# Side-chain substitutions in a minibinder against a CdiI immunity protein

The target is a CdiI immunity protein domain-containing protein from Curtobacterium.

Target sequence: MENNEFFREVAARAPEFKSLLAAEFNYDWELDWPDVESVLVHDLDGASYSENEQYRDELDYLLDALPTEGVADEFFKFVGSGLSPKADLGKSARTWMVELRDRVEKNCAIKEGDAG

Starting minibinder: PALLLFIILELLLAIPRIRRARLRIEERAREREEEGETEEDRREDAREFEFVVRSNLRRASPNISAAILNQ

A model of the two together, with the target as the first chain:
Amino acid sequence: MENNEFFREVAARAPEFKSLLAAEFNYDWELDWPDVESVLVHDLDGASYSENEQYRDELDYLLDALPTEGVADEFFKFVGSGLSPKADLGKSARTWMVELRDRVEKNCAIKEGDAG
Amino acid sequence: PALLLFIILELLLAIPRIRRARLRIEERAREREEEGETEEDRREDAREFEFVVRSNLRRASPNISAAILNQ
């Protein structure tokens, strides 16, 4: 319960990433997507510069707010994600979030040149 | 403009993953009616729906999705 109040505040600060985890990676997400990579190509690589900026800022916040593998794993469960990074990707939630942060930072650099 | 947005929204609900997102949100809202729904809950539900719409329309036109949900 105490973790639920904390997690509620964390999720409120990271609304786009929470939506990626809970809405896009809902429990039936495999009806729409062949794999995790296809979601990331669509929702991150295909998103605008400003959308990737928001993901970067949210992930920076999340990695600071969820400093351990255990807390980050519990956060994924709290938001109701149908994705389990360990079970689906063979890596911890924090490791995956670091990879996503690097991915969206690269996207920002690429898309900044496309402003127009 | 309100009529156009209504028509566009009804057409979006024909898309299975948008419809499934709407149904998930409606189910959660019904469960909350027994415990009390807050303004924050409604705002979070709207954000979730907007996300799915934006994602689904991204290949067609990301600008259309922003216009629909911000207007």

Every structure here, and every gain, loss or lack of change in binding, is computed rather than measured.

## 1. D41→Y

D41→Y is predicted to be harmless but brings no gain, so the starting design remains the baseline. The aspartate, in the binder's second helix, has no steady partner, and the tyrosine only grazes target R8. Binder E44 gains a salt bridge to that arginine, without evident benefit.

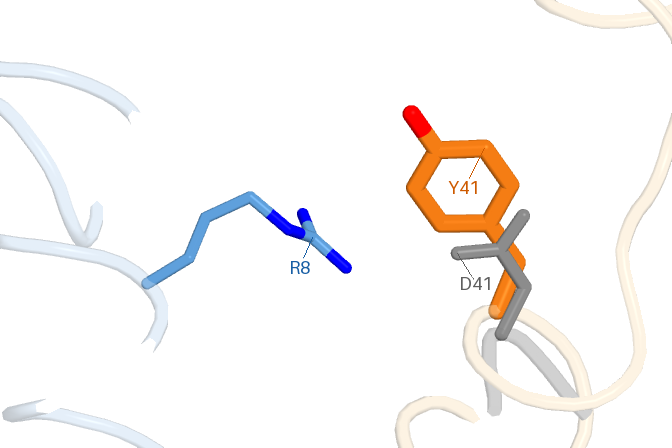
D41→Y beside target R8, with the old side chain in gray, the new one in orange and target residues in blue. In every panel, a dashed line is a polar contact in that particular model; some don't hold up in repeat predictions, and the text doesn't count them.

## 2. E48→D

With E48→D, predicted affinity increases, and this mutant becomes the baseline. The glutamate in helix 2 merely rests against target A23. Aspartate keeps that contact and adds a salt bridge to target K18 and a hydrogen bond to target S19. Being one methylene shorter probably places the carboxylate better for these partners. Elsewhere, binder R17 trades its salt bridge with target E24 for one with D32.

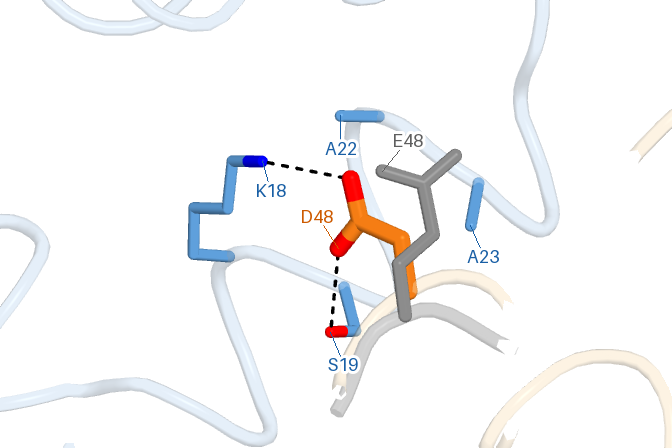
E48→D with target K18, S19, A22 and A23.

## 3. R58→Q

The R58→Q mutant is less likely to bind, by the model, and is set aside. Arginine at this helix 2 position lies against target H42 and A47 and forms salt bridges with target D43 and E51. Glutamine holds none of these contacts, and the pose shifts. A shorter, neutral side chain seems a poor match for this acidic patch.

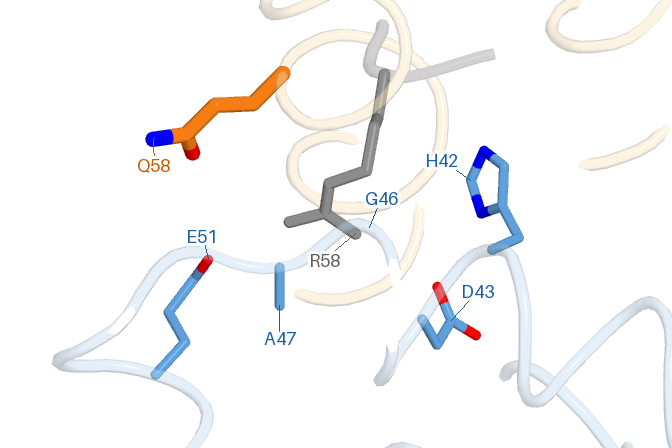
R58→Q with target H42, D43, G46, A47 and E51.

## 4. E27→Q + E40→R

Computed binding goes down with E27→Q + E40→R, leaving the baseline unchanged. Binder position 27, in helix 1, has no steady contact before or after. In helix 2, E40 only brushes target A12, whereas R40 pairs with target E5 but also presses against the like-charged R8. Binder E44 loses its salt bridge to target K18. Repulsion and that loss may outweigh the new ion pair, although the substitutions are not tested separately.

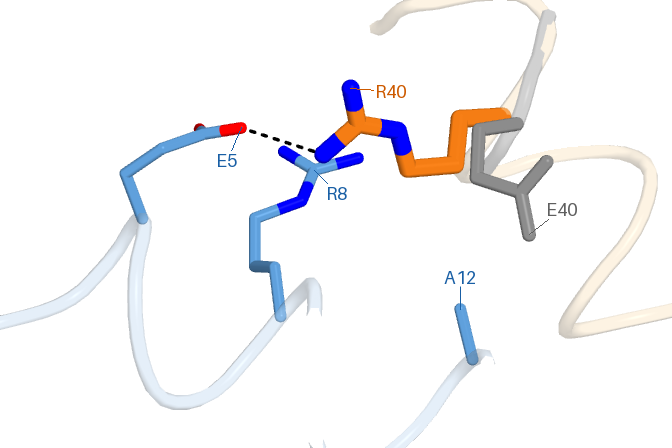
E40→R with target E5, R8 and A12.

## 5. R17→H

R17→H is predicted to be harmful and is not kept. Histidine at this helix 1 position still touches target D32 and adds a hydrogen bond to target E24, but the arginine's salt bridge to D32 disappears. Histidine is mostly uncharged at neutral pH, so the result suggests that positive charge matters more here than the new hydrogen bond.

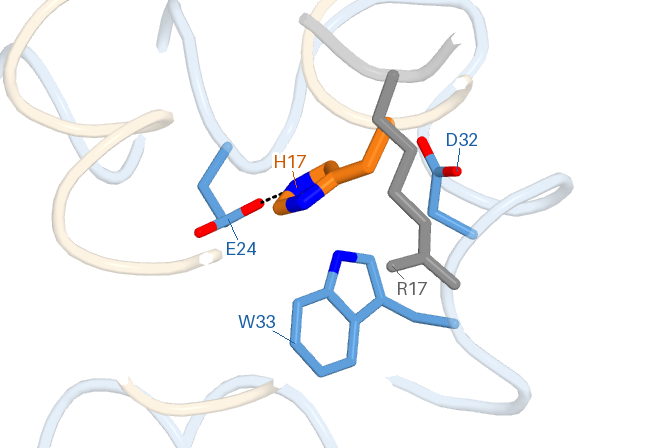
R17→H with target E24, D32 and W33.

## 6. F51→Y + P62→T

For F51→Y + P62→T, computed binding goes up, and both substitutions enter the baseline. Binder F51, in helix 2, nestles among target E16, S19, L20, E24 and D43. Tyrosine preserves this packing while its hydroxyl hydrogen-bonds to target D43 and Y55, although binder R58 gives up its salt bridge to D43. Farther along the helix, T62 lightly touches target H42, where proline has no steady contact. The hydroxyl is an appealing explanation, but removing proline could also help.

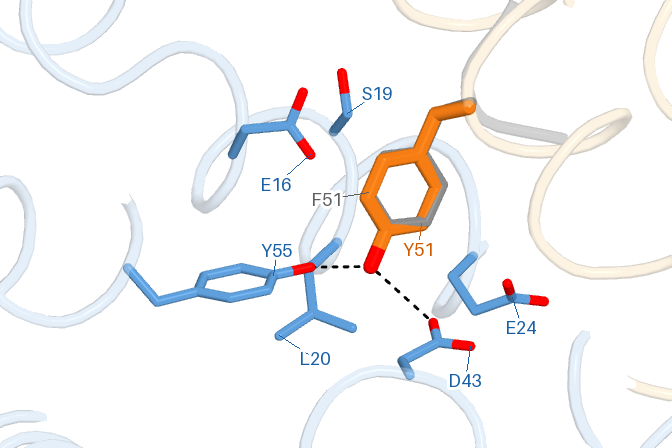
F51→Y with target E16, S19, L20, E24, D43 and Y55.

## 7. S55→K

Predicted affinity decreases with S55→K, so serine stays. This small helix 2 residue hydrogen-bonds to target E24 and D43. Lysine loses the E24 bond and instead reaches target E51 for a salt bridge, with hydrogen bonds involving the backbone near target H42 and D43. Binder Y51 no longer lies against D43. The longer chain may crowd a site that suits a compact hydroxyl, despite its complementary charge.

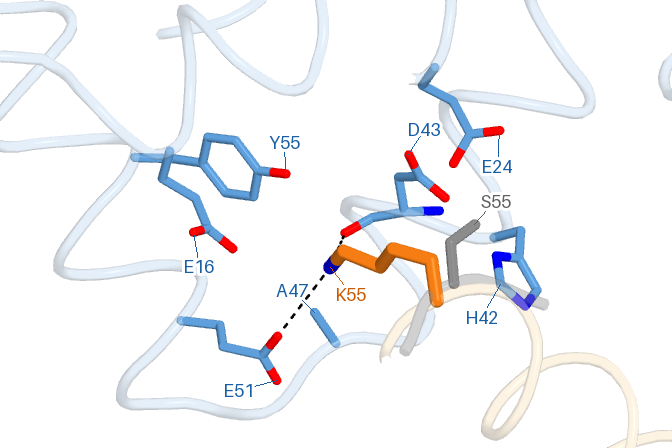
S55→K with target residues including E24, H42, D43 and E51.

## 8. R20→S + D48→E

The model makes R20→S + D48→E less likely to bind, and the baseline stands. In helix 1, serine cannot replace the salt bridge from binder R20 to target D32. Glutamate at binder position 48 retains the contacts with target K18 and A23 but loses the hydrogen bond to S19. Binder Y51 also loses some packing. Either substitution could be responsible, though the result agrees with the earlier preference for aspartate.

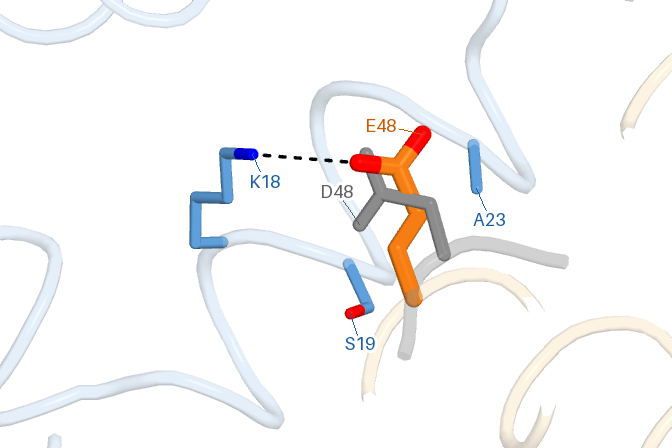
D48→E with target K18, S19 and A23.

## 9. D41→Y + N56→Q

Together, D41→Y + N56→Q are predicted to be helpful, and the mutant becomes the baseline. Neither original helix 2 residue has a steady partner. Y41 again skims target R8, the longer Q56 just reaches target E24 and W33, and binder R59 comes to rest against target H42. The neutral result for D41→Y alone hints at a role for Q56, but that test used a different baseline, and such light contacts explain little.

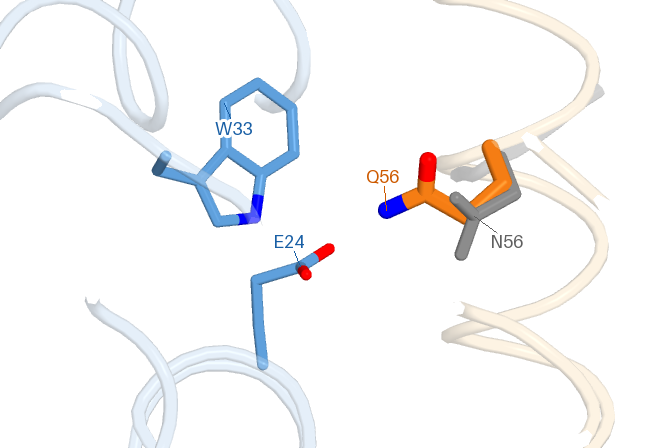
N56→Q with target E24 and W33.

## 10. R47→P

Computed binding goes down sharply with R47→P, which is discarded. The arginine only grazes target P15 and S19, while proline sits against target A22 and A23. Binder E44 loses its salt bridge to target K18, and binder T62 leaves target H42. Proline lacks the backbone hydrogen needed for helical hydrogen bonding, so distortion of helix 2 is a likelier cause than the loss of arginine's faint contacts.

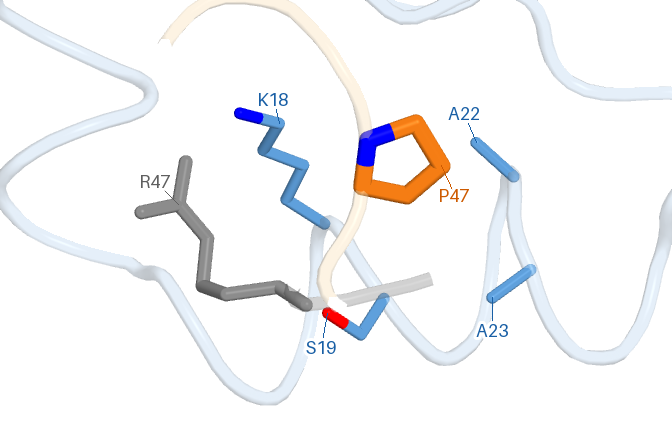
R47→P with target K18, S19, A22 and A23, the old binder superimposed on the new pose.

## 11. R20→E + R58→W

R20→E + R58→W brings a large decrease in predicted affinity, and neither substitution is kept. Reversing the charge at binder position 20 removes the salt bridge to target D32. At position 58, tryptophan leans on target H42 but gives up arginine's salt bridge to E51 and its contacts with G46 and A47. Both changes take positive charge away from an acidic surface, and their individual costs cannot be separated.

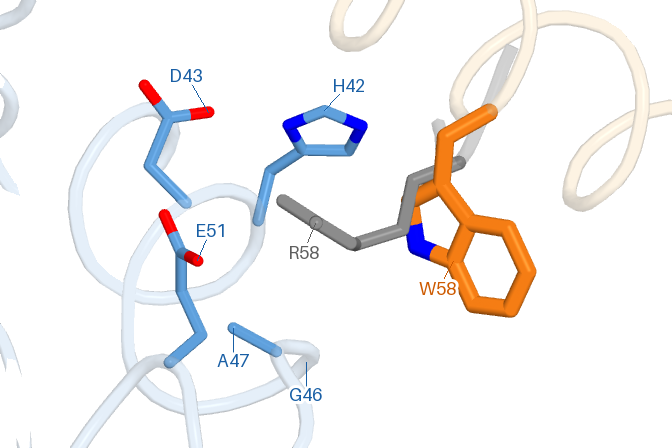
R58→W with target H42, D43, G46, A47 and E51.

## 12. D48→E + Y51→K

The D48→E + Y51→K mutant is far less likely to bind, by the model, and is dropped. Binder E48 again lacks the hydrogen bond to target S19. Binder K51 forms a salt bridge with target E16 and keeps contacts with S19, L20 and Y55, but loses E24 and D43. A flexible chain probably fills this site less well than a ring, although position 48 may share the blame.

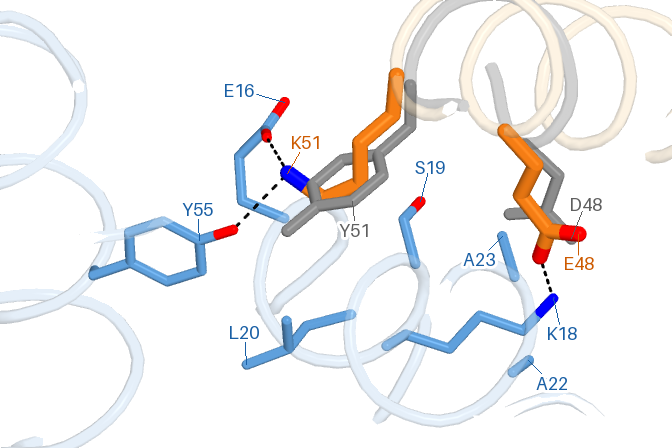
Y51→K + D48→E with target residues including E16, K18, S19, L20 and Y55.

## 13. R58→F

With R58→F, predicted affinity decreases, and arginine is retained. Phenylalanine lies against target H42 and G46 but cannot form the salt bridge to target E51, and binder R54 loses its own bridge to that glutamate. Glutamine, tryptophan and phenylalanine all lack arginine's charge, which suggests that position 58 needs ion pairing more than bulk.

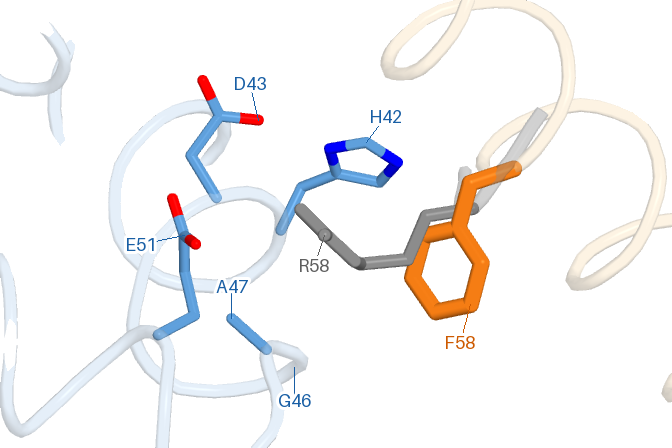
R58→F with target H42, D43, G46, A47 and E51.

## 14. P16→I

P16→I raises computed binding and is carried into the baseline. Neither residue at this helix 1 position makes steady contact with the target, so the contacts do not explain the gain. Replacing proline may make the helix more regular and better support neighbouring binder residues R17 and R20.

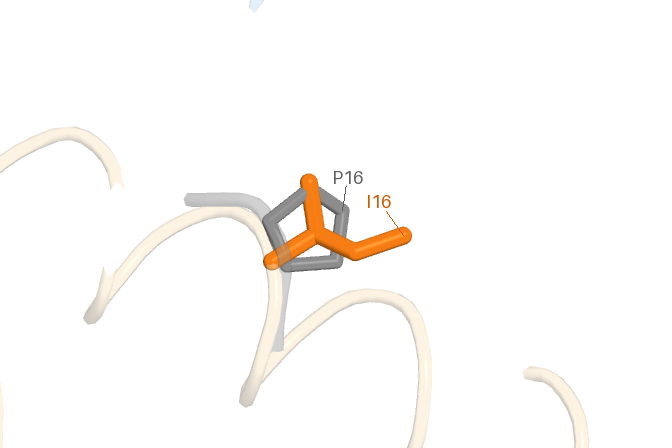
P16→I, with no target residue near enough to be drawn.

## 15. R17→M + R47→E

The pair R17→M + R47→E is predicted to be harmful, so the baseline holds. Methionine keeps binder position 17 against target D32 but, like histidine, forfeits the salt bridge. Position 47 exchanges its contact with target P15 for a salt bridge to K18, while binder E44 loses its bridge to the same lysine. The new ion pair thus appears to replace an existing one, leaving the loss at D32 uncompensated.

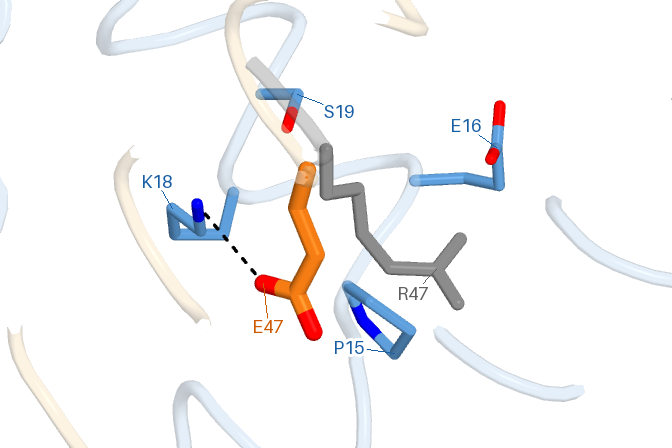
R47→E with target P15, E16, K18 and S19.

## 16. E27→N + R59→P

Predicted affinity decreases steeply for E27→N + R59→P, and both are rejected. In this baseline, binder E27 hydrogen-bonds to target Y27, while binder R59 hydrogen-bonds to the backbone of target D32 and lies against W33 and H42. Neither replacement keeps a steady contact. Proline may also disturb helix 2, but the pairing leaves its share of the damage uncertain.

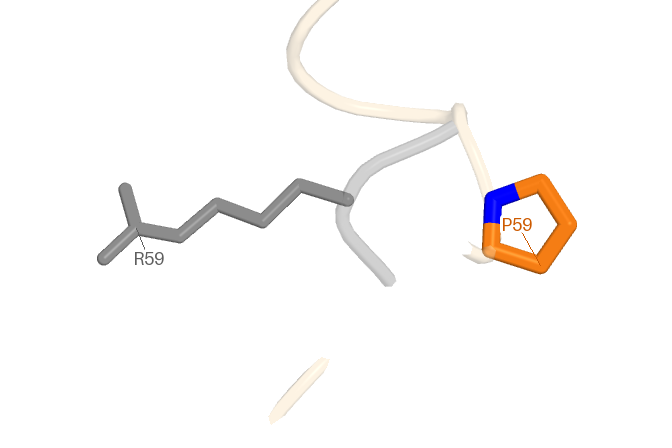
R59→P, with the old binder superimposed on the new pose and no target residue near enough to be drawn.

## 17. R17→Q + S55→Y

R17→Q + S55→Y is predicted to be very harmful and is not adopted. Binder Q17 touches target D32 without a salt bridge. Binder Y55 settles against target H42 and D43, with hydrogen bonds involving the backbone, but loses serine's bond to target E24. Binder Y51 also loses contact with E24. Lost charge at 17 and crowding at 55 may both contribute, consistent with the single substitutions at those positions.

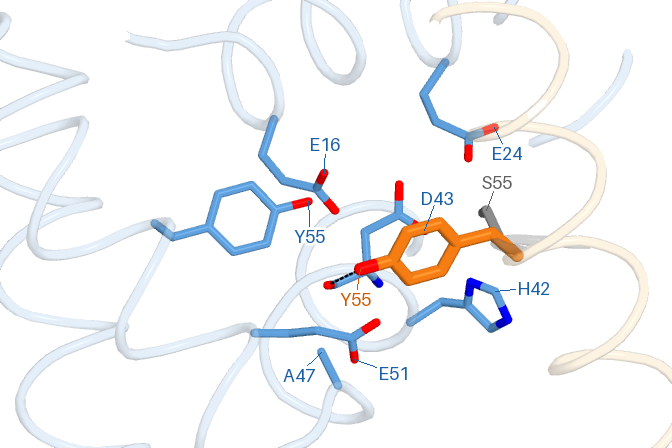
S55→Y with target residues including E24, H42, D43 and E51.

## 18. R24→K + Y51→I

With R24→K + Y51→I, computed binding falls a long way, and the baseline is retained. Binder R24, in helix 1, hydrogen-bonds to N26 and lies against Y27 in a target loop. Lysine still touches N26 but trades those interactions for a salt bridge to target D28. Binder I51 retains only target S19 and L20, losing tyrosine's wider packing and hydrogen bonds. That shrunken footprint is a plausible cause, though it is not isolated.

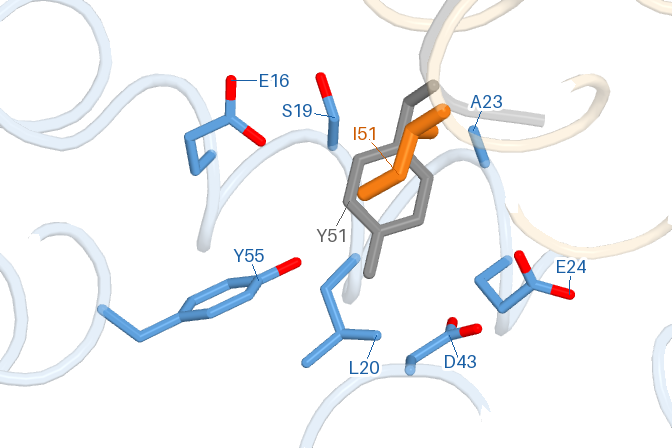
Y51→I with target residues including S19, L20, D43 and Y55.

## What the target favors

The best design is mutant 14, which carries P16→I + D41→Y + E48→D + F51→Y + N56→Q + P62→T. Its predicted affinity is far higher than that of the starting design, and its interface is modelled with confidence.

Final minibinder: PALLLFIILELLLAIIRIRRARLRIEERAREREEEGETEEYRREDARDFEYVVRSQLRRASTNISAAILNQ

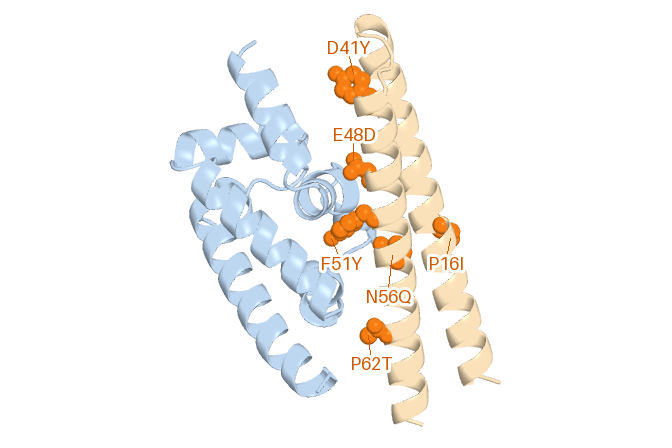
The final complex, with the target in pale blue, the binder in pale orange and the side chains that differ from the start as orange spheres.

Along binder helix 2, the predictions favor a short acid at 48 for target K18 and S19, with binder E44 also pairing with K18. They favor tyrosine at 51, whose ring lies against target S19, L20 and their neighbours while its hydroxyl reaches target D43 and Y55. Position 55 suits a small hydrogen-bonding serine between target E24 and D43.

Arginines complement the surrounding acidic surface. Binder R58 pairs with target E51, and binder R54, itself never substituted, with E16 and E51. In helix 1, binder R17 and R20 pair with target D32. Binder R24 and R59 add contacts with target loops, although these two and R20 are tested only alongside other substitutions.

The predictions disfavor removing charge at binder positions 17 or 58, enlarging 55, giving up the ring at 51, or introducing proline into helix 2. A new salt bridge is no assurance of better predicted binding when it comes at the expense of contacts already in place.